# Substitutions in a minibinder against a Prunus S-protein homolog

The target is an S-protein homolog from Prunus: MKGKTLRVLYYFLLLASLAFKPSSCSSTTSIGKKYFVRIVNDLDNKPLDFSCKSGDDQINRSLPTAGSQFEFGFRLGFTTQFNCDLRYSTYHAMIIAFRDEEALLNDCGGVHCIWSARQDGIYLYRIKHDDYKKWYDWENQIRT

The starting binder is: MKLELKGEQEGKMVIFDVGNVILAYNVAEPVTYEEFEEFVLERLGDEISEEELEEIMEKFEELKEEIYEKIENE

Backbone model:
Amino acid sequence: MKGKTLRVLYYFLLLASLAFKPSSCSSTTSIGKKYFVRIVNDLDNKPLDFSCKSGDDQINRSLPTAGSQFEFGFRLGFTTQFNCDLRYSTYHAMIIAFRDEEALLNDCGGVHCIWSARQDGIYLYRIKHDDYKKWYDWENQIRT
Amino acid sequence: MKLELKGEQEGKMVIFDVGNVILAYNVAEPVTYEEFEEFVLERLGDEISEEELEEIMEKFEELKEEIYEKIENE
């Protein structure tokens, strides 16, 4: 058979390896790293209920008093994401409490993504600024 | 002391509850003594004495052992 086809495949393999830029942050260096999500009830003396789900894992909890905290730890996989449904009174919010995504992880800044549920929204602690930034608003829904 | 450490398993998670702070870990990746001690100190260190911390940590070891013995048997 003609060596022209083998030469083209060889050039594609070479071009692919030369085009690979090591400057992009590799998510594979984060695989297996331990991360934590913390949910803090910063409501004005009201219970906070939440349900977080990732793959087959589900966590349902009530934080009945102000200042109550729930933290859960996990190791990062290729598809790790925690979606959380937070509720108090007639309000609810669906948040992405964790995903291996630049925007979220840059704000967390460390291995703890800390969410403060407040009367006026849900805030993420930003370690590099030592402050909180609102990421989500509550939606007012009445459930039967 | 008024704070009581509680521990239980909920599905794939082992849950430790002390006062108004709760820590959960996957059963396959148990929290270590040092990790739990740091967790307690960070959240409750200003509210508890050294004696209370020692009592919490002793109970932690006891509960952890009991929970994982149950997991091993079923």

All structures and binding changes here come from computation, not from measurement.

1. The starting binder is the first template. Its loop residue E29 rests against the target's R75. What does E29->D do? Prediction: The variant is a better predicted binder and becomes the template. D29 keeps the contact and adds a salt bridge to R75, probably because the shorter side chain positions its carboxylate better.

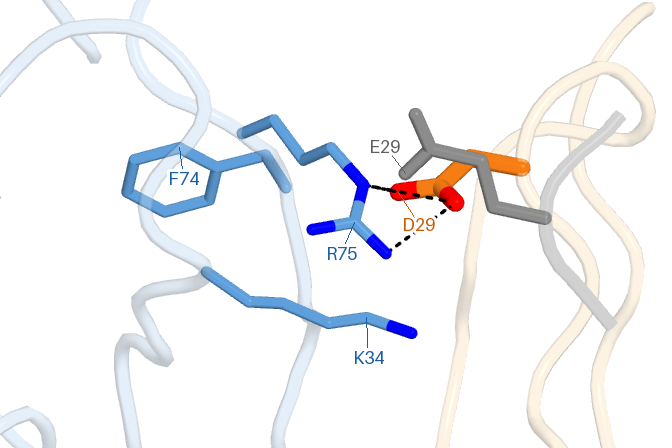
E29->D near the target's K34, F74 and R75, with the old side chain gray, the new one orange and target residues blue. Here and below, any dashes link polar atoms that lie close in one sampled model; the description keeps to bonds found in a majority of the models.

2. In the binder's first helix, E35 forms a salt bridge with the target's K34, and E42 grazes its R38. How does E35->Q + E42->W fare? Prediction: Computed binding drops sharply, and the model cannot place the binder reliably. Removing acids that face basic residues may be responsible, as may tryptophan's bulk.

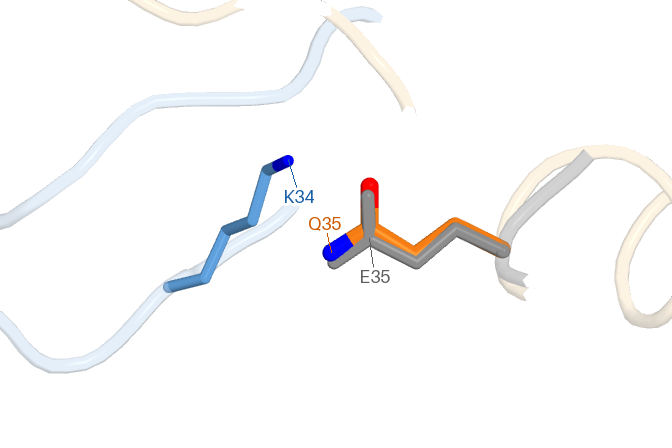
E35->Q near the target's K34, with the variant laid onto the earlier pose.

3. On the same helix, R43 pairs with the target's E71 but lies close to its positive R38. What follows from R43->L? Prediction: The substitution is computed to be favorable and joins the template. L43 lies against E71, and the binder shifts, bringing its M13 to the target's F72. Relief from repulsion plausibly outweighs the lost salt bridge.

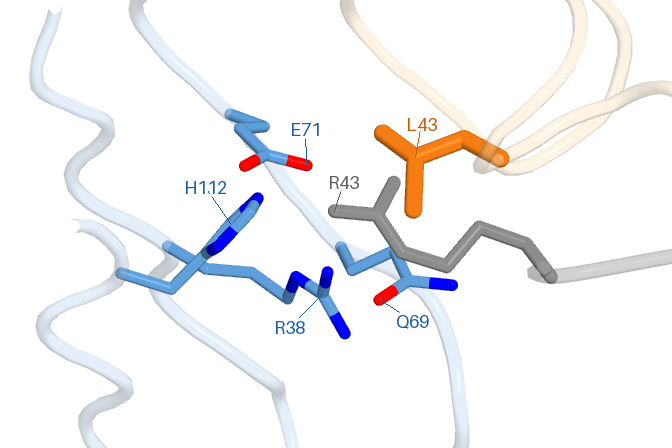
R43->L near the target's R38, Q69 and E71.

4. The binder's I15, in its second strand, contacts the target's I59, while L43 contacts E71. What about I15->V + L43->M? Prediction: The pair is predicted to bind far worse. V15 only skims I59 and R61, and M43 turns to R38 and Q69. Looser hydrophobic packing may explain this, but neither substitution is tested alone.

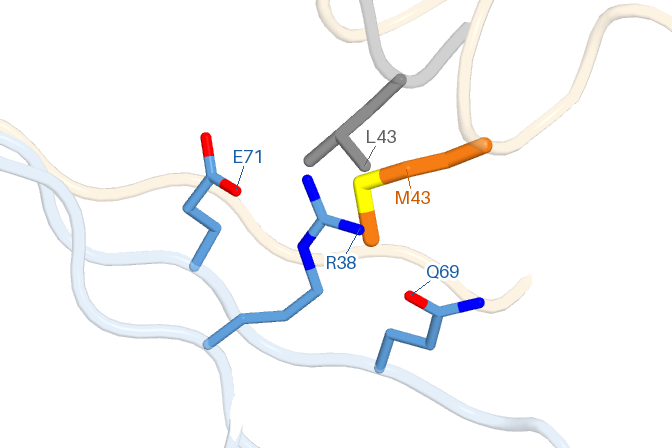
L43->M near the target's R38, Q69 and E71.

5. N26, in the binder's third strand, touches the target's F72 and hydrogen-bonds to D57 and the backbone of G73. What is the effect of N26->P? Prediction: Computed binding goes down. P26 loses these interactions and just brushes G73 and F74. Proline lacks a backbone NH, which probably hampers strand pairing.

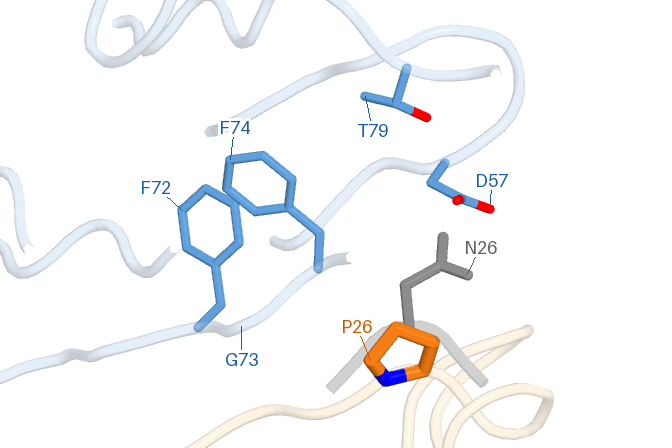
N26->P near the target's D57, F72 and G73.

6. In the template, E35 forms salt bridges with the target's K34 and R75. How does E35->M compare? Prediction: It is a much poorer predicted binder. M35 contacts K34 and F36 but cannot pair with a charge. Together with step 2, this suggests that the position needs an acid.

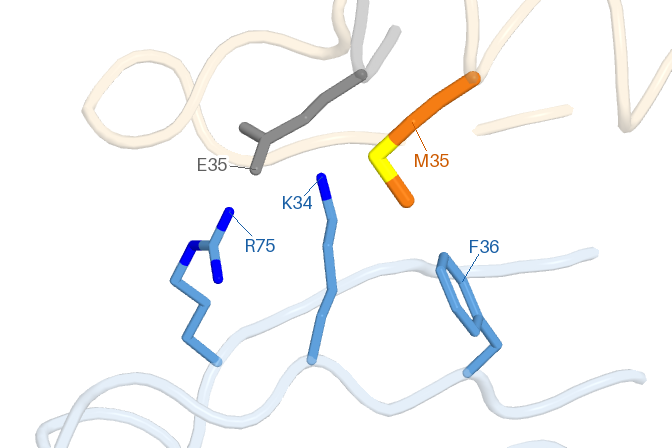
E35->M near the target's K34, F36 and R75.

7. F39, on the binder's first helix, lies against the target's F36 and E71. What happens with F39->M? Prediction: Computed binding is about the same, so the template stays. M39 retains only the E71 contact, suggesting that the aromatic ring is dispensable.

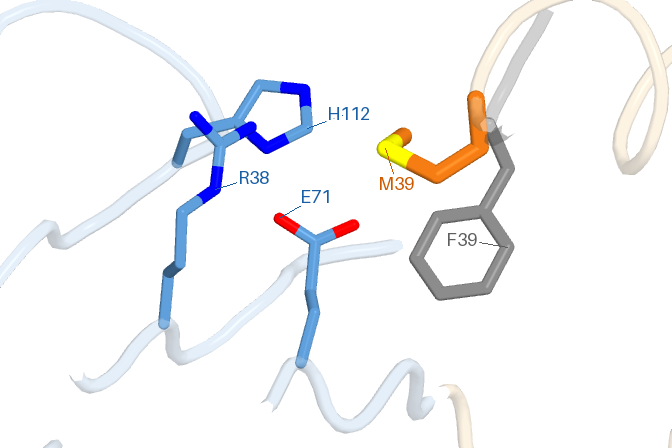
F39->M near the target's R38 and E71, with the old binder laid onto the new pose.

8. The binder's loop residue K12 makes a backbone hydrogen bond to the target's D57. What does K12->P do? Prediction: It is computed to be unfavorable. The bond disappears, the binder shifts, and its I15 leaves the target's I59. Proline's missing NH and rigid ring are the likely causes.

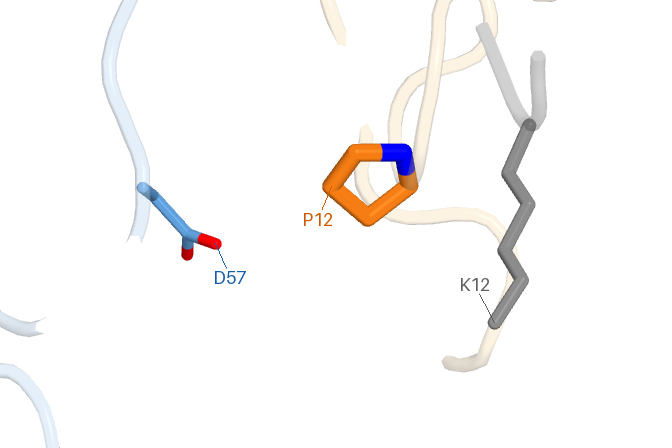
K12->P near the target's D57, with the old binder laid onto the new pose.

9. F39 contacts the target's F36 and E71, whereas E65, in the binder's second helix, has no lasting target contact. What comes of F39->S + E65->K? Prediction: Computed binding goes up greatly, and both substitutions enter the template. S39 hardly reaches F36 or E71, K65 stays off the interface, and the binder's K12 settles against D57. The contacts do not explain so large a gain, and neither substitution can be credited alone.

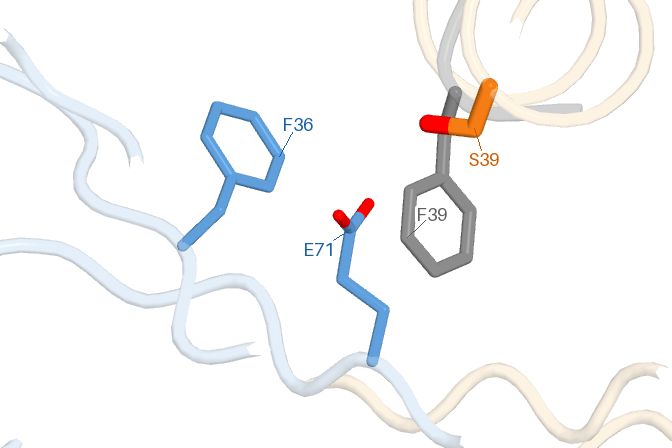
F39->S near the target's F36 and E71, with the old binder laid onto the new pose.

10. E10, in the binder's first strand, forms a salt bridge with the target's R61. What is expected of E10->R? Prediction: The variant is predicted to bind much worse. R10 puts a positive charge beside R61, probably replacing attraction with repulsion.

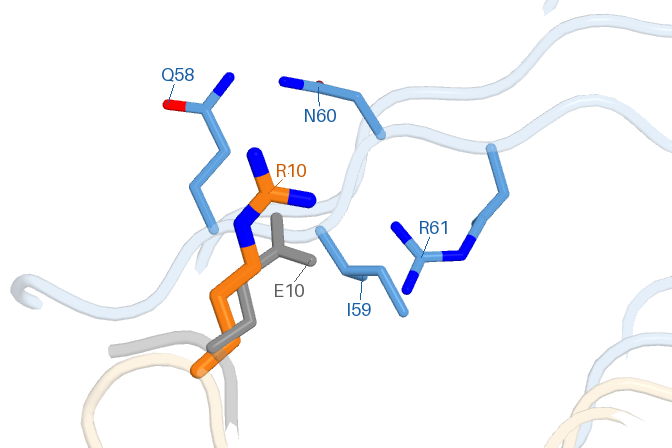
E10->R near the target's I59, N60 and R61.

11. The binder's E8 also pairs with the target's R61. How does E8->A fare? Prediction: It is a poorer predicted binder. A8 makes no lasting contact, and the bond from the binder's K12 to D57 also goes. The salt bridge may help anchor this end of the binder.

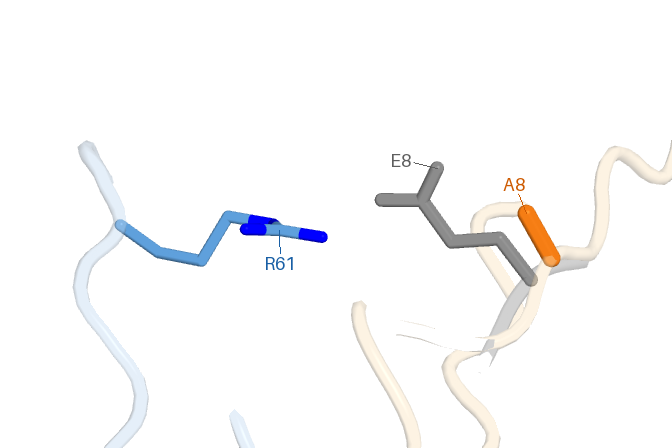
E8->A near the target's R61.

12. A24, in the binder's third strand, sits against the target's F70 and F72 and makes backbone hydrogen bonds with E71 and G73. What follows from A24->K? Prediction: Computed binding falls steeply, and no dependable binding arrangement emerges. A long, charged side chain probably fits badly against these aromatic rings.

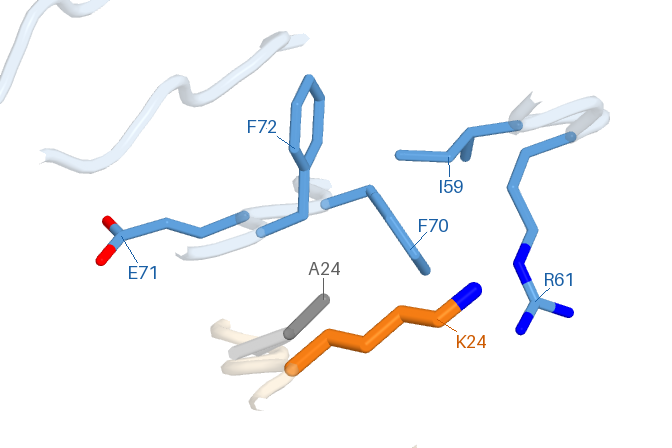
A24->K near the target's R61, F70 and F72.

13. The template's E10 pairs with the target's R61. What does E10->L do? Prediction: Computed binding is essentially unchanged, and the template is retained. L10 gives up the salt bridge and lightly touches Q58 and I59. The bridge seems expendable, so the loss in step 10 more likely reflects the added positive charge.

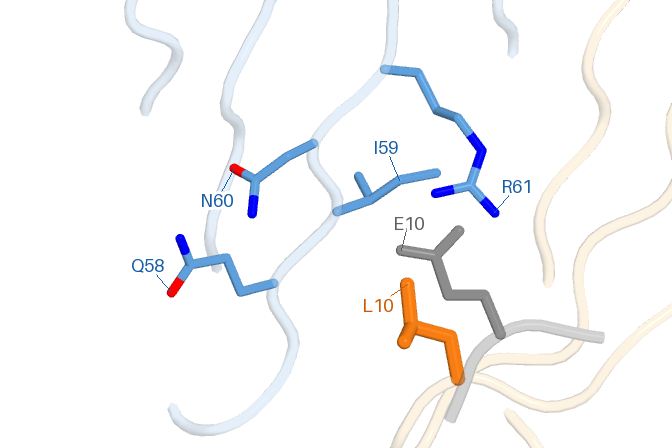
E10->L near the target's Q58, I59 and R61.

14. The binder's D29 contacts the target's F78 and forms a salt bridge with R75. What about D29->N? Prediction: The substitution is computed to be strongly unfavorable. N29 hydrogen-bonds to R75, but the salt bridge and F78 contact are lost as the binder shifts. Since the side chains are similar in size, charge appears to matter here.

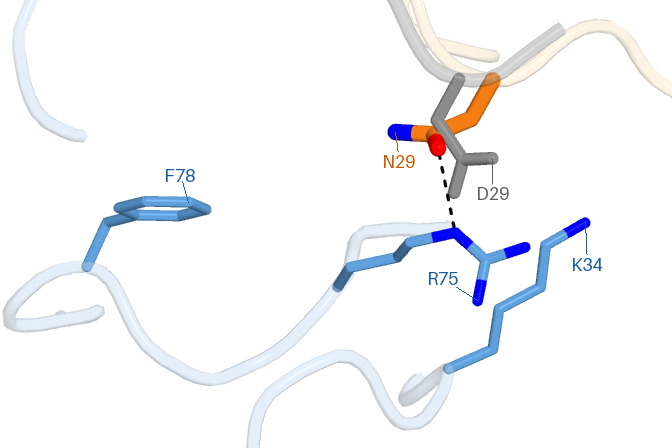
D29->N near the target's R75 and F78.

15. The binder's N26 now touches the target's F72, and L43 touches R38 and E71. How does N26->P + L43->R compare? Prediction: The result is a far poorer predicted binder. P26 keeps the F72 contact, while R43 regains its salt bridge to E71 and again crowds the like-charged R38. Steps 3 and 5 suggest that both substitutions contribute.

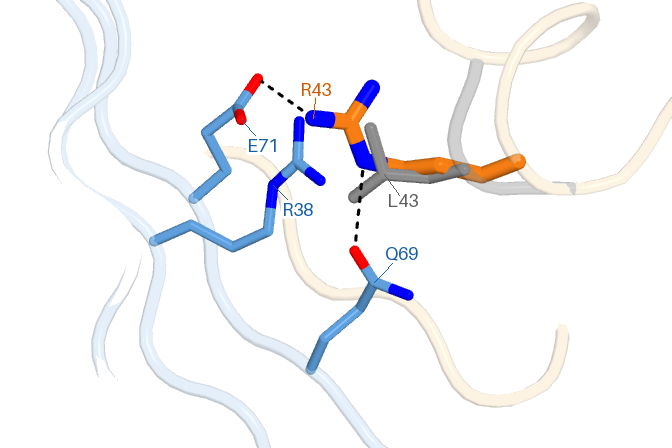
L43->R near the target's R38, Q69 and E71.

16. With N26 against the target's F72 and D29 against R75 and F78, what does N26->D + D29->Y do? Prediction: Computed binding goes down. D26 brings a negative charge near the target's D57, and Y29 contacts R75 and hydrogen-bonds to K34 but forms no salt bridge. Either the repulsion or the lost ion pair could account for the decline.

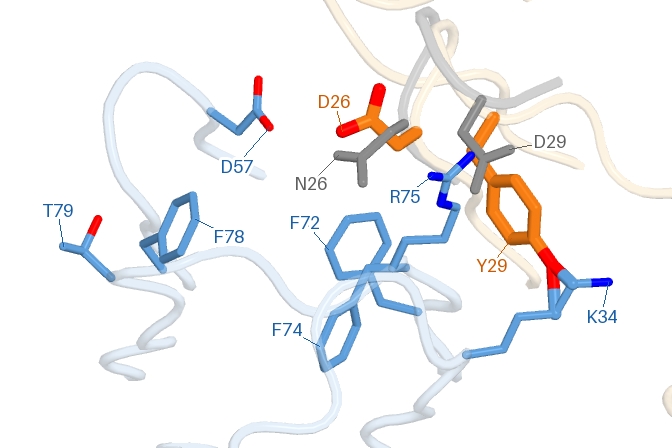
N26->D + D29->Y near the target's K34, D57, F72 and R75.

17. The binder's loop residue A28 rests on the target's F78. What is the effect of A28->V? Prediction: The variant is predicted to bind about equally well and is not adopted. V28 has no steady hold on the target, so the F78 contact seems to count for little.

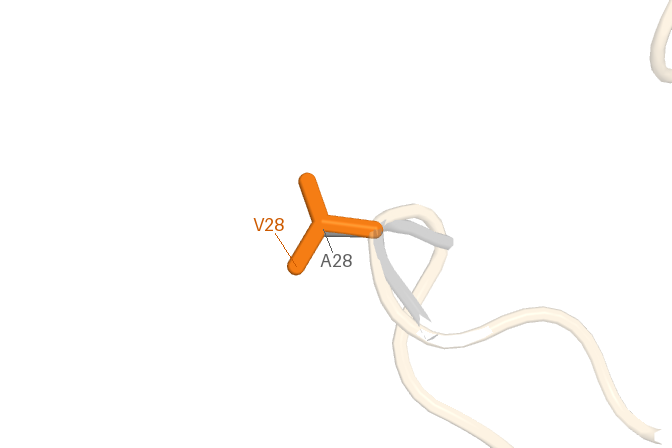
A28->V, with the old binder laid onto the new pose and no target residue close enough to draw.

18. In the binder's third strand, I22 contacts the target's R61 and F70, and A24 contacts F70 and F72. What comes of I22->L + A24->F? Prediction: The pair is predicted to bind far worse. Both keep their backbone hydrogen bonds, but L22 loses its side-chain contacts, while F24 also reaches I59 and R61. The binder shifts and its E8 parts from R61. The large ring may force this movement, though leucine could share the blame.

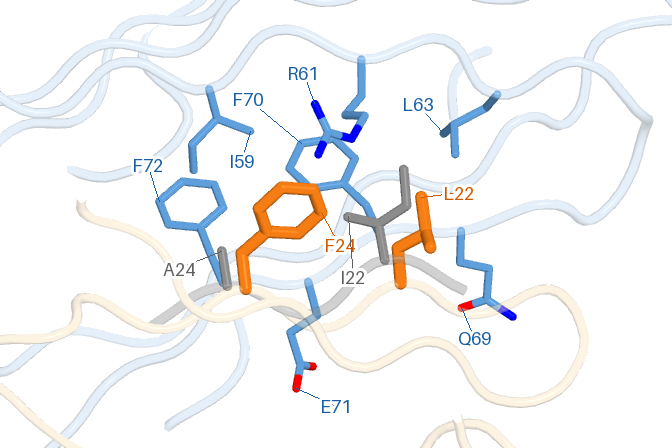
I22->L + A24->F near the target's I59, R61, F70 and F72.

19. The template's A24 lies against the target's F70 and F72, with backbone bonds to E71 and G73. How does A24->S fare? Prediction: Computed binding goes down sharply. S24 holds on to F70 and E71 but loses F72 and G73. Even a small polar group seems ill suited to this aromatic patch; with steps 12 and 18, that points to a small, nonpolar side chain.

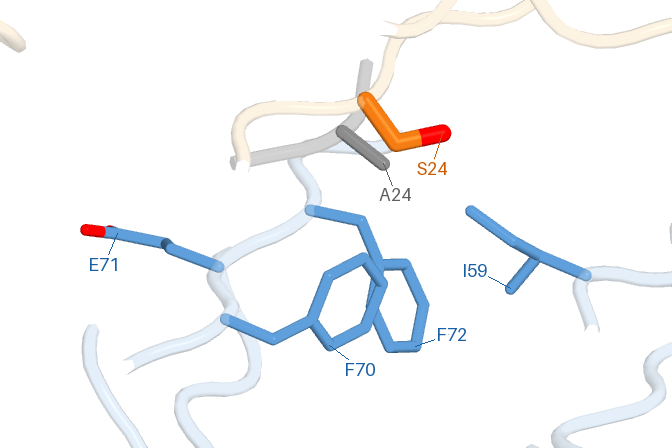
A24->S near the target's F70, E71 and F72.

The best design comes from step 9 and carries E29->D + F39->S + R43->L + E65->K. It is predicted to bind far better than the starting binder, with a confidently modelled interface.

Its sequence is: MKLELKGEQEGKMVIFDVGNVILAYNVADPVTYEEFEESVLELLGDEISEEELEEIMEKFEELKKEIYEKIENE

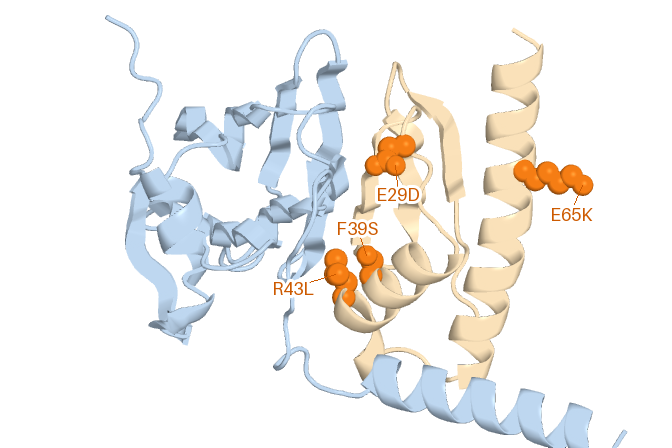
The final complex, with the target pale blue, the binder pale orange and the substituted side chains as orange spheres.

The predictions favor a binder that pairs backbone to backbone with the target's Q69, E71 and G73 through its own positions 20, 22 and 24. Alanine suits position 24, against the target's F70 and F72, better than the polar, charged or bulky replacements tried. The binder's M13, I15 and I22 cover the neighboring surface around I59, R61, F70 and F72, though none is varied alone.

Around this core, the predictions favor acids facing the target's basic residues: E8 at R61, D29 at R75, and E35 at K34 and R75. The binder's E42 also pairs with R38, but its separate contribution is untested. Leucine is preferred to arginine at binder position 43, and S39 and K65 are supported only as a pair. Positions 10 and 28 tolerate leucine and valine, respectively. The features to avoid are positive charge beside the target's R61 or R38, proline at binder positions 12 and 26, and possibly an acid near the target's D57.